# Nanobody mutants against a PadR family regulator

The target is a PadR family transcriptional regulator from an unclassified Curtobacterium.

Target sequence: MDAIQRVTRPTASVLETMLGHRQPMWGLRLAKETSLAPATVYSLLARLERAGVVASSWEEETERPGPRRRLYELTQDGAIVAAAAVRAYAAKGTRAPRAAGLAGRTQ

Starting nanobody, numbered sequentially along the chain: QVQLQESGGGLVQAGGSLRLSCAASGTIDFLISMGWYRQAPGKEREFVAAITLLGRTNYADSVKGRFTISRDNAKNTVYLQMNSLKPEDTAVYYCAVKILLPGRSERVVYWGQGTQVTVSS

Backbone model:
């Protein structure tokens, strides 16, 4: 499995959401929870599935009529890669500017 | 392996403010989310607020508009600013952190020991 490259904020949001849930999720729920357009989420999931980070399966038999929903989850190796990618993305957003020289701010 | 240090509880009059903090330390590589739960005497523990690593927040309806959760990712610390406190906010407040274990896909939730918040009328 290749490492995920150039993690964008939409990708980081999807991965973070999936890391926080124990069960497979359908794409519309991911779109709602991340506040991303469904088309964006499905495009990200397709890329993540090709990279082996995400796998999909069909919803098990339900009492409700209609088609079964496609569910998405992180693969075992994908969860490790996803956590590293989200942490790296978050570190870029929290890095404090460095002052020149050795001193930090005083006052 | 993971230690949670809570602070900021106490006694305050209705309408007042308190700020809770909880710092997570130890062997934590992937801290996914941090949050607060509370438990009043004789009641079940209930969700208050949570914040993810990327800053997404969620609040119980009973505290929206009055409580604000924030985090400092560099310090692995979460804060709960509680404004406009009411007597019904009286409870033990528990810090909760969700962590992905290193080298595993397994998630674990750690709980703090709790800090008492008492709001008098």
């Amino acid at each position: 499995m290749d490492a995920i490259q150039r993690v964008t904020r939409p990708t980081a949001s999807v991965l973070e959401t999936m890391l926080g849930h124990r069960q497979p999720m359908w794409g519309l729920r991911l779109a709602k929870e991340t506040s991303l357009a469904p088309a964006t989420v499905y495009s990200l999931l397709a890329r993540l599935e090709r990279a082996g980070v995400v796998a999909s399966s069909w919803e098990e038999e339900t009492e409700r009529p209609g088609p079964r929903r496609r569910l998405y989850e992180l693969t075992q190796d994908g969860a490790i890669v996803a956590a590293a990618a989200v942490r790296a993305y978050a570190a870029k957003g929290t890095r404090a500017p460095r002052a020149a020289g050795l001193a930090g701010r005083t006052q | 392996q993971v230690q949670l240090q809570e602070s900021g509880g106490g006694l305050v009059q209705a309408g007042g403010s308190l700020r809770l903090s909880c710092a997570a330390s130890g062997t934590i590589d992937f801290l996914i989310s941090m949050g607060w739960y509370r438990q009043a005497p004789g009641k079940e523990r209930e969700f208050v607020a949570a914040i993810t690593l990327l800053g997404r927040t969620n609040y119980a309806d009973s505290v929206k508009g009055r409580f604000t959760i924030s985090r400092d990712n560099a310090k692995n610390t979460v804060y709960l600013q509680m404004n406009s406190l009411k007597p019904e906010d009286t409870a033990v407040y528990y810090c909760a952190v969700k962590i992905l274990l290193p080298g595993r896909s397994e998630r674990v939730v750690y709980w703090g020991q709790g800090t008492q918040v008492t709001v008098s009328s």

All structures and outcomes here are computed predictions, not experimental measurements.

## 1. L54→F/R107→L

With L54→F in CDR2 and R107→L in CDR3, the nanobody is expected to be a much weaker binder. In the parent sequence, L54 nestles among target A12, E16, V86, Y89 and A90, while R107 hydrogen-bonds to the target backbone at M18 and L19. The mutant cannot be placed reliably, and neither change can be singled out.

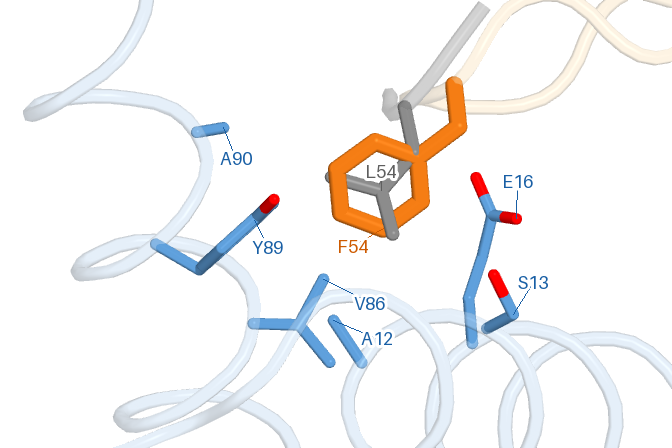
L54→F beside target A12, E16, V86 and Y89, with the old side chain gray, the new one orange and target residues blue. These views use one predicted model apiece and draw its polar contacts as dashes; the description keeps to bonds found in a majority of the models.

## 2. F30→W/R107→Y

Pairing F30→W in CDR1 with R107→Y gives a weaker predicted binder. F30 originally lies against target A83, A84 and R87, and R107 reaches target M18 and L19. The bulky new rings may fit poorly, but the mutant's position is too uncertain to tell.

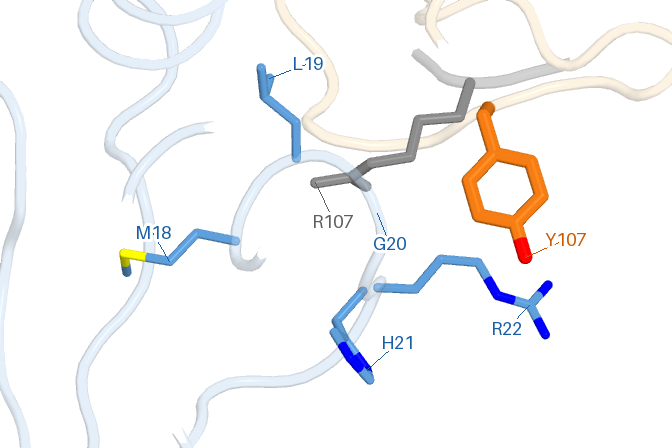
R107→Y alongside target residues M18 through R22.

## 3. R107→N

R107→N alone is expected to make a stronger binder, and this mutant becomes the parent sequence. Asparagine keeps the hydrogen bond to the target's L19 backbone, giving up the M18 bond and the packing against L19. Binder E106 gains a bond to target Q23, while L53 loses its bond to target E16. A short, neutral amide may suit this stretch, close to target R22, better than a long, positive side chain.

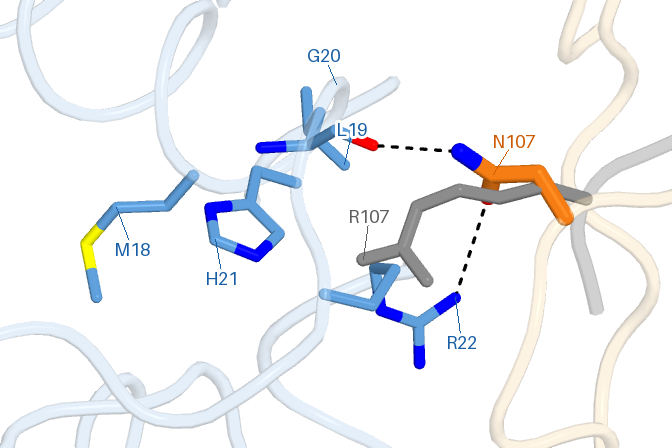
R107→N with target M18, L19, G20 and R22.

## 4. L54→H/R56→D

The CDR2 mutant L54→H/R56→D is expected to bind much more weakly. Histidine adds a hydrogen bond to target E16 but lacks leucine's contacts with target V86 and A90. D56 trades arginine's bonds to target T17 and the E33 backbone for a salt bridge with target R9, and binder T52 loses its E16 bond. The new polar contacts apparently cannot repay these losses.

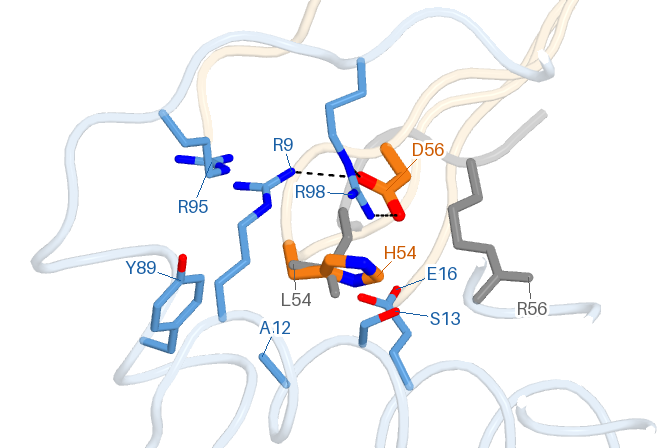
L54→H/R56→D with target R9, A12, E16 and Y89.

## 5. P102→L/S105→G

A stronger binder is predicted for P102→L/S105→G, and both CDR3 changes enter the parent sequence. Leucine rests on target I80, as proline does. Where serine only grazes target R22, glycine hydrogen-bonds to it through its backbone, and binder F30 gains contact with target L19, V86 and R87. Removing proline and adding glycine may both let the loop settle more comfortably.

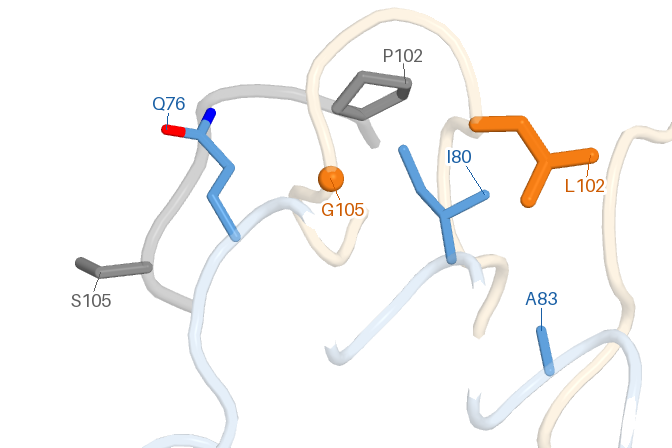
P102→L/S105→G near target Q76, I80 and A83, with the old binder overlaid on the new pose.

## 6. F30→L/N107→G

F30→L/N107→G is expected to be a much weaker binder. Phenylalanine spans target L19, A83, V86 and R87, whereas leucine reaches only A83. Glycine lacks the amide that bonds to the target's L19 backbone. The nanobody shifts, and its I32 and L100 leave target L19 and A79, respectively, suggesting that the trimmed side chains help seat their neighbours.

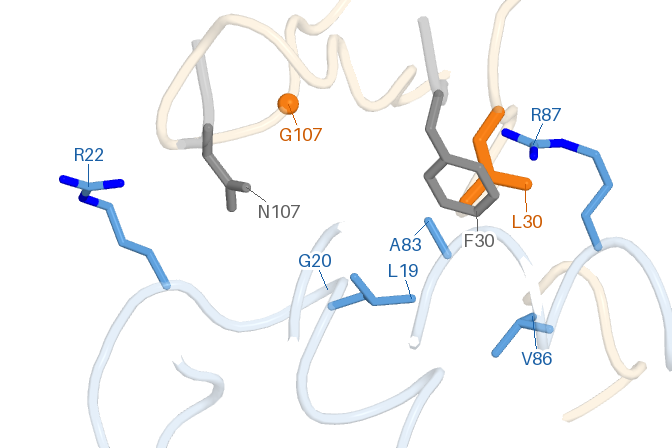
F30→L/N107→G with target L19, R22, A83, V86 and R87.

## 7. L54→V/N107→T

Predicted binding falls sharply with L54→V/N107→T. Valine stays against target A12, E16 and Y89 but misses V86 and A90. Threonine merely brushes target G20, without the L19 bond, and binder K98 loses its bond to the G20 backbone. These short, branched side chains may keep the right polarity while lacking the reach.

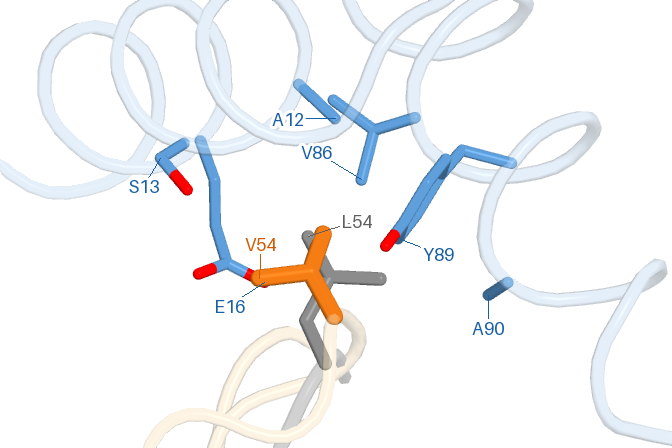
L54→V among target A12, E16, V86, Y89 and A90.

## 8. K98→F

The single CDR3 change K98→F yields a much weaker predicted binder. Lysine's amine donates a hydrogen bond to the backbone of target G20, which a phenyl ring cannot do. F98 finds no lasting contact, the pose moves, and binder I32 leaves target L19. The lysine probably helps hold the nanobody in register.

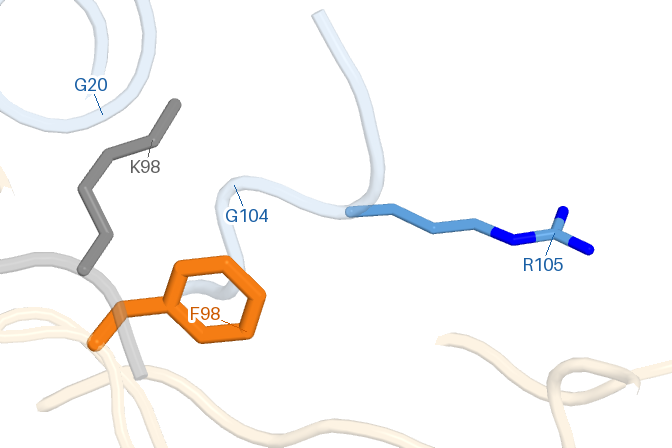
K98→F with target G20, G104 and R105.

## 9. L54→G

With L54→G, a much weaker binder is expected. Removing the side chain gives up leucine's packing between the target helices carrying A12 and V86. The nanobody adopts another pose, with the G54 backbone bonded to target D77, which suggests that leucine anchors the parent's orientation.

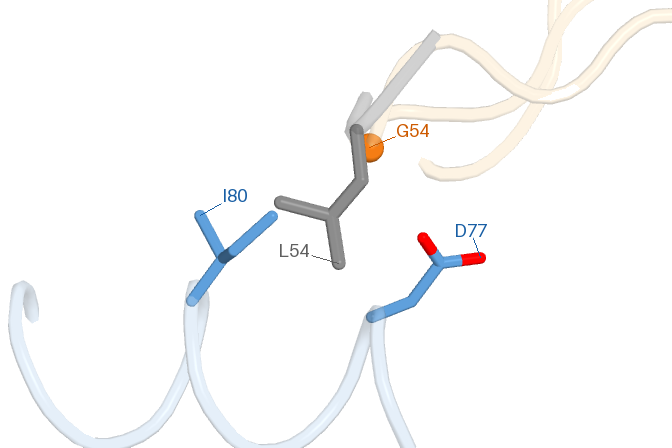
L54→G near target D77 and I80, with the old binder superimposed on the new pose.

## 10. L54→D

L54→D is predicted to bind far more weakly than the parent sequence. A carboxylate is probably unwelcome in leucine's largely nonpolar site beside the target's acidic E16. The nanobody docks differently, leaving D54 against target I80 and near another negative charge, target D77.

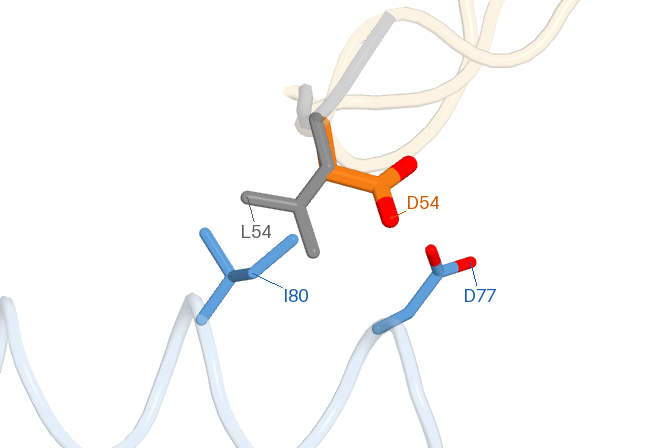
L54→D near target D77 and I80, with the old binder overlaid on the new pose.

## 11. D29→E/L54→D

Combining D29→E in CDR1 with L54→D is expected to give a much weaker binder. D29 bonds to target R87 through its backbone, so a longer side chain offers no obvious gain. No reliable pose emerges, and L54→D, unfavourable alone, could account for the result.

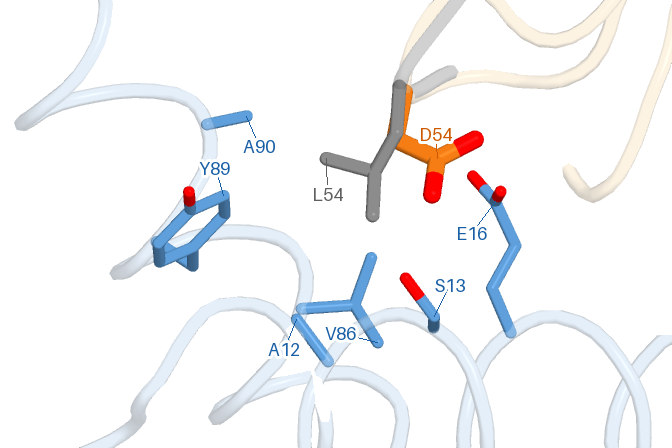
L54→D placed on the earlier design's pose, beside target A12, E16, V86 and Y89.

## 12. F30→W

On its own, F30→W makes a weaker predicted binder. Tryptophan keeps target A83 and R87 and adds A84, but loses L19 and V86. The larger ring seems to fit less well against those hydrophobic side chains, and a regained contact between binder L53 and target R87 does not compensate.

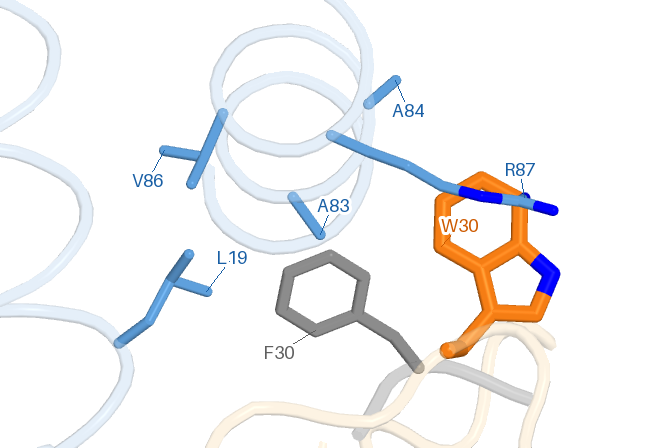
F30→W with target L19, A83, A84, V86 and R87.

## 13. L54→T

The L54→T mutant is expected to be a weaker binder. Threonine adds a hydrogen bond to target E16 and still touches Y89, but gives up A12, V86 and A90. Binder R56 gains a salt bridge to E16, while binder I32, L100 and L102 lose packing. Nonpolar coverage appears to matter more here than extra polar bonds.

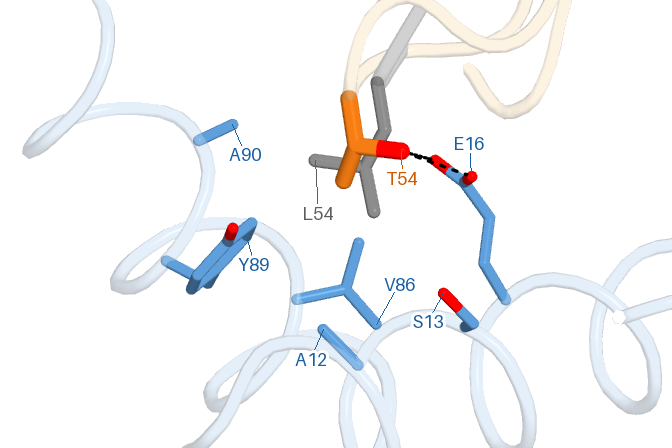
L54→T among target A12, E16, V86, Y89 and A90.

## 14. T52→S/N107→Q

Much weaker binding is predicted for T52→S/N107→Q. In CDR2, serine retains the hydrogen bond to target E16 but not threonine's packing against it. Glutamine bonds to the target backbone at G20 as well as L19, while binder K98 loses its G20 bond and L100 leaves target A79. The longer amide may displace the lysine, though its effect is not isolated.

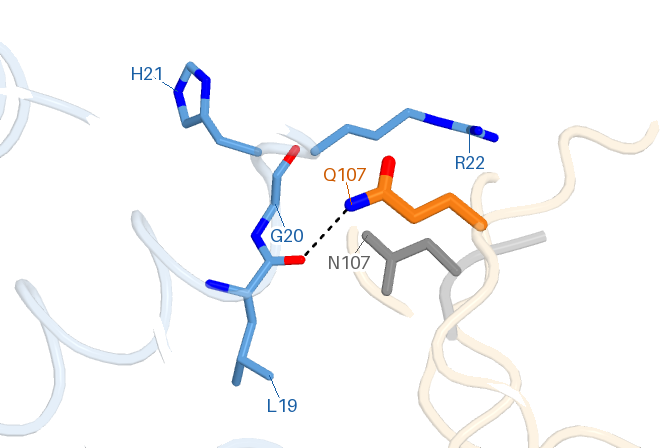
N107→Q alongside target residues L19 through R22.

## 15. L53→I/N107→Y

L53→I/N107→Y is expected to be a weaker binder. In CDR2, isoleucine keeps target A90 and adds packing against E16 and R87. Tyrosine bonds to the target backbone at L19 and H21. However, the pose shifts, and binder L100, R104 and G105 lose target A79, Q76 and R22, respectively. The local gains may come at the expense of the rest of CDR3.

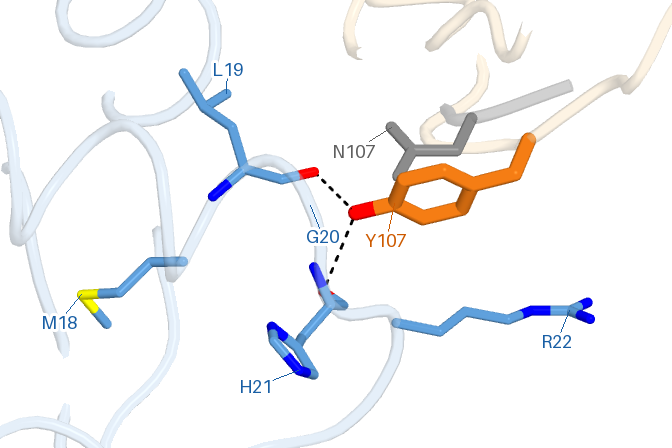
N107→Y with target L19, G20, H21 and R22.

## 16. L31→I/I51→R

With L31→I in CDR1 and I51→R in CDR2, a stronger binder is expected, and this mutant becomes the parent sequence. Neither position touches the target consistently before or after, and binder L102 loses target I80. The contacts do not explain the gain.

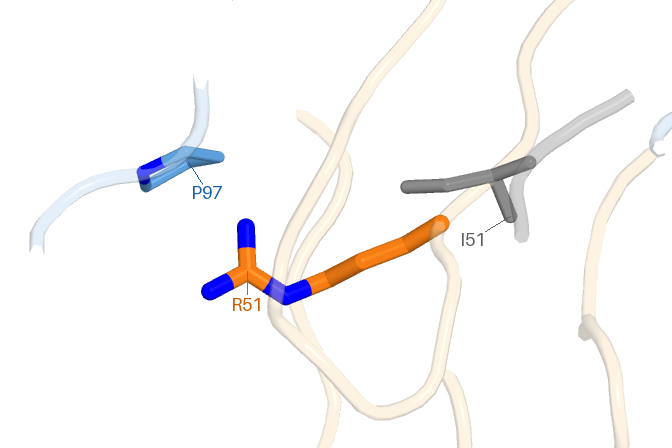
I51→R shown with target P97.

## 17. L53→E/R104→K

Predicted binding is essentially unchanged by L53→E/R104→K. Residue 53 keeps its backbone bond to target E16, and its packing moves from target A90 to V86. K104 only skims target Q76, where R104 makes a backbone hydrogen bond, and binder L54 loses target Y89. The pair seems tolerated but is not carried forward.

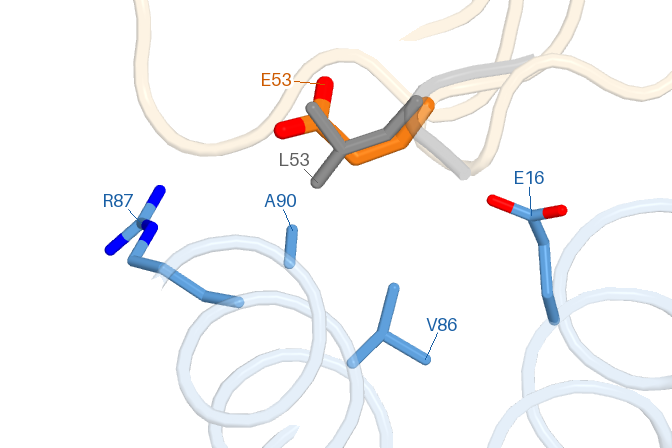
L53→E with target E16, V86, R87 and A90.

## 18. G55→Y/N107→Y

G55→Y/N107→Y gives a much weaker predicted binder. Position 55, in CDR2, makes no persistent contact as either residue. Y107 bonds to the target backbone at L19, H21 and R22, but the nanobody moves, and its R56, K98 and L100 lose their contacts with target T17, G20 and A79, respectively. Bulk at 107 may again unseat CDR3, and replacing glycine may also strain CDR2.

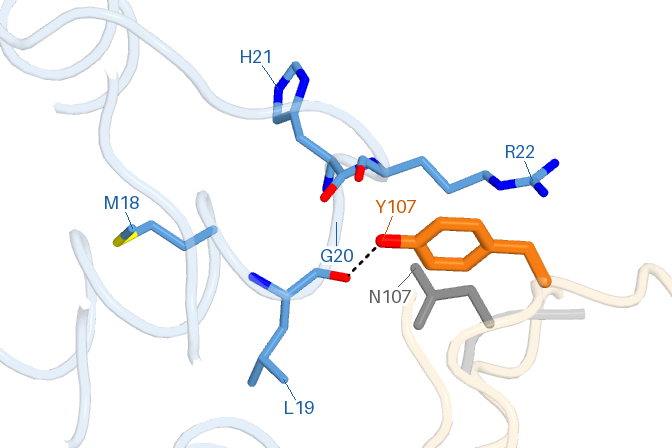
N107→Y alongside target residues M18 through R22.

## 19. I32→M/N107→F

The mutant I32→M/N107→F is expected to be a much weaker binder. In CDR1, methionine keeps target L19 and adds G20. Phenylalanine lies against target G20 and R22 but cannot make asparagine's hydrogen bond. The pose slips, breaking the bonds from binder K98 and R56 to the target backbone at G20 and E33. Added packing seems a poor substitute for these polar links.

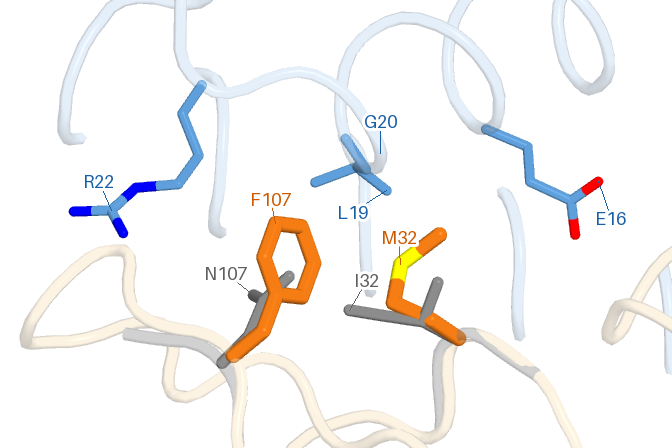
I32→M/N107→F near target L19, G20 and R22, with the old binder superimposed on the new pose.

## Final design and what the predictions favor

The best design is mutant 16, carrying L31→I/I51→R/P102→L/S105→G/R107→N. It is expected to be a much stronger binder than the starting nanobody, and its interface is modelled with confidence.

Final sequence: QVQLQESGGGLVQAGGSLRLSCAASGTIDFIISMGWYRQAPGKEREFVAARTLLGRTNYADSVKGRFTISRDNAKNTVYLQMNSLKPEDTAVYYCAVKILLLGRGENVVYWGQGTQVTVSS

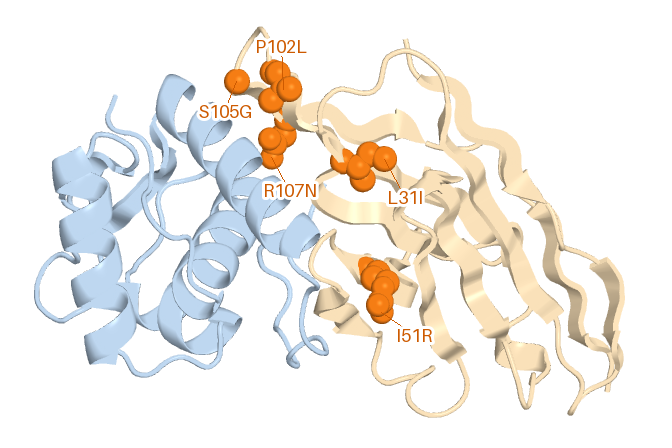
The final complex, with the target pale blue, the binder pale orange and side chains that differ from the start as orange spheres.

The predictions favor well-fitted hydrophobic side chains against the target's helices. Leucine at binder position 54 spans target A12, E16, V86, Y89 and A90, and phenylalanine at 30 covers target A83, V86 and R87. Binder I32 and L100 extend this surface to target L19 and A79.

Around that core, they favor precisely placed hydrogen bonds: from binder T52 and the CDR2 backbone to target E16, from R56 to target T17 and E33, and from K98 and a compact N107 to the target backbone at G20 and L19. Binder L102/G105 and I31/R51 are supported only as pairs.

They disfavor small or polar residues at binder position 54, tryptophan at 30 and phenylalanine at 98. Every mutant replacing N107 is also a weaker predicted binder, although each carries a second change. Above all, they argue against gaining local contacts at the cost of the nanobody's existing hold on target L19, G20 and A79.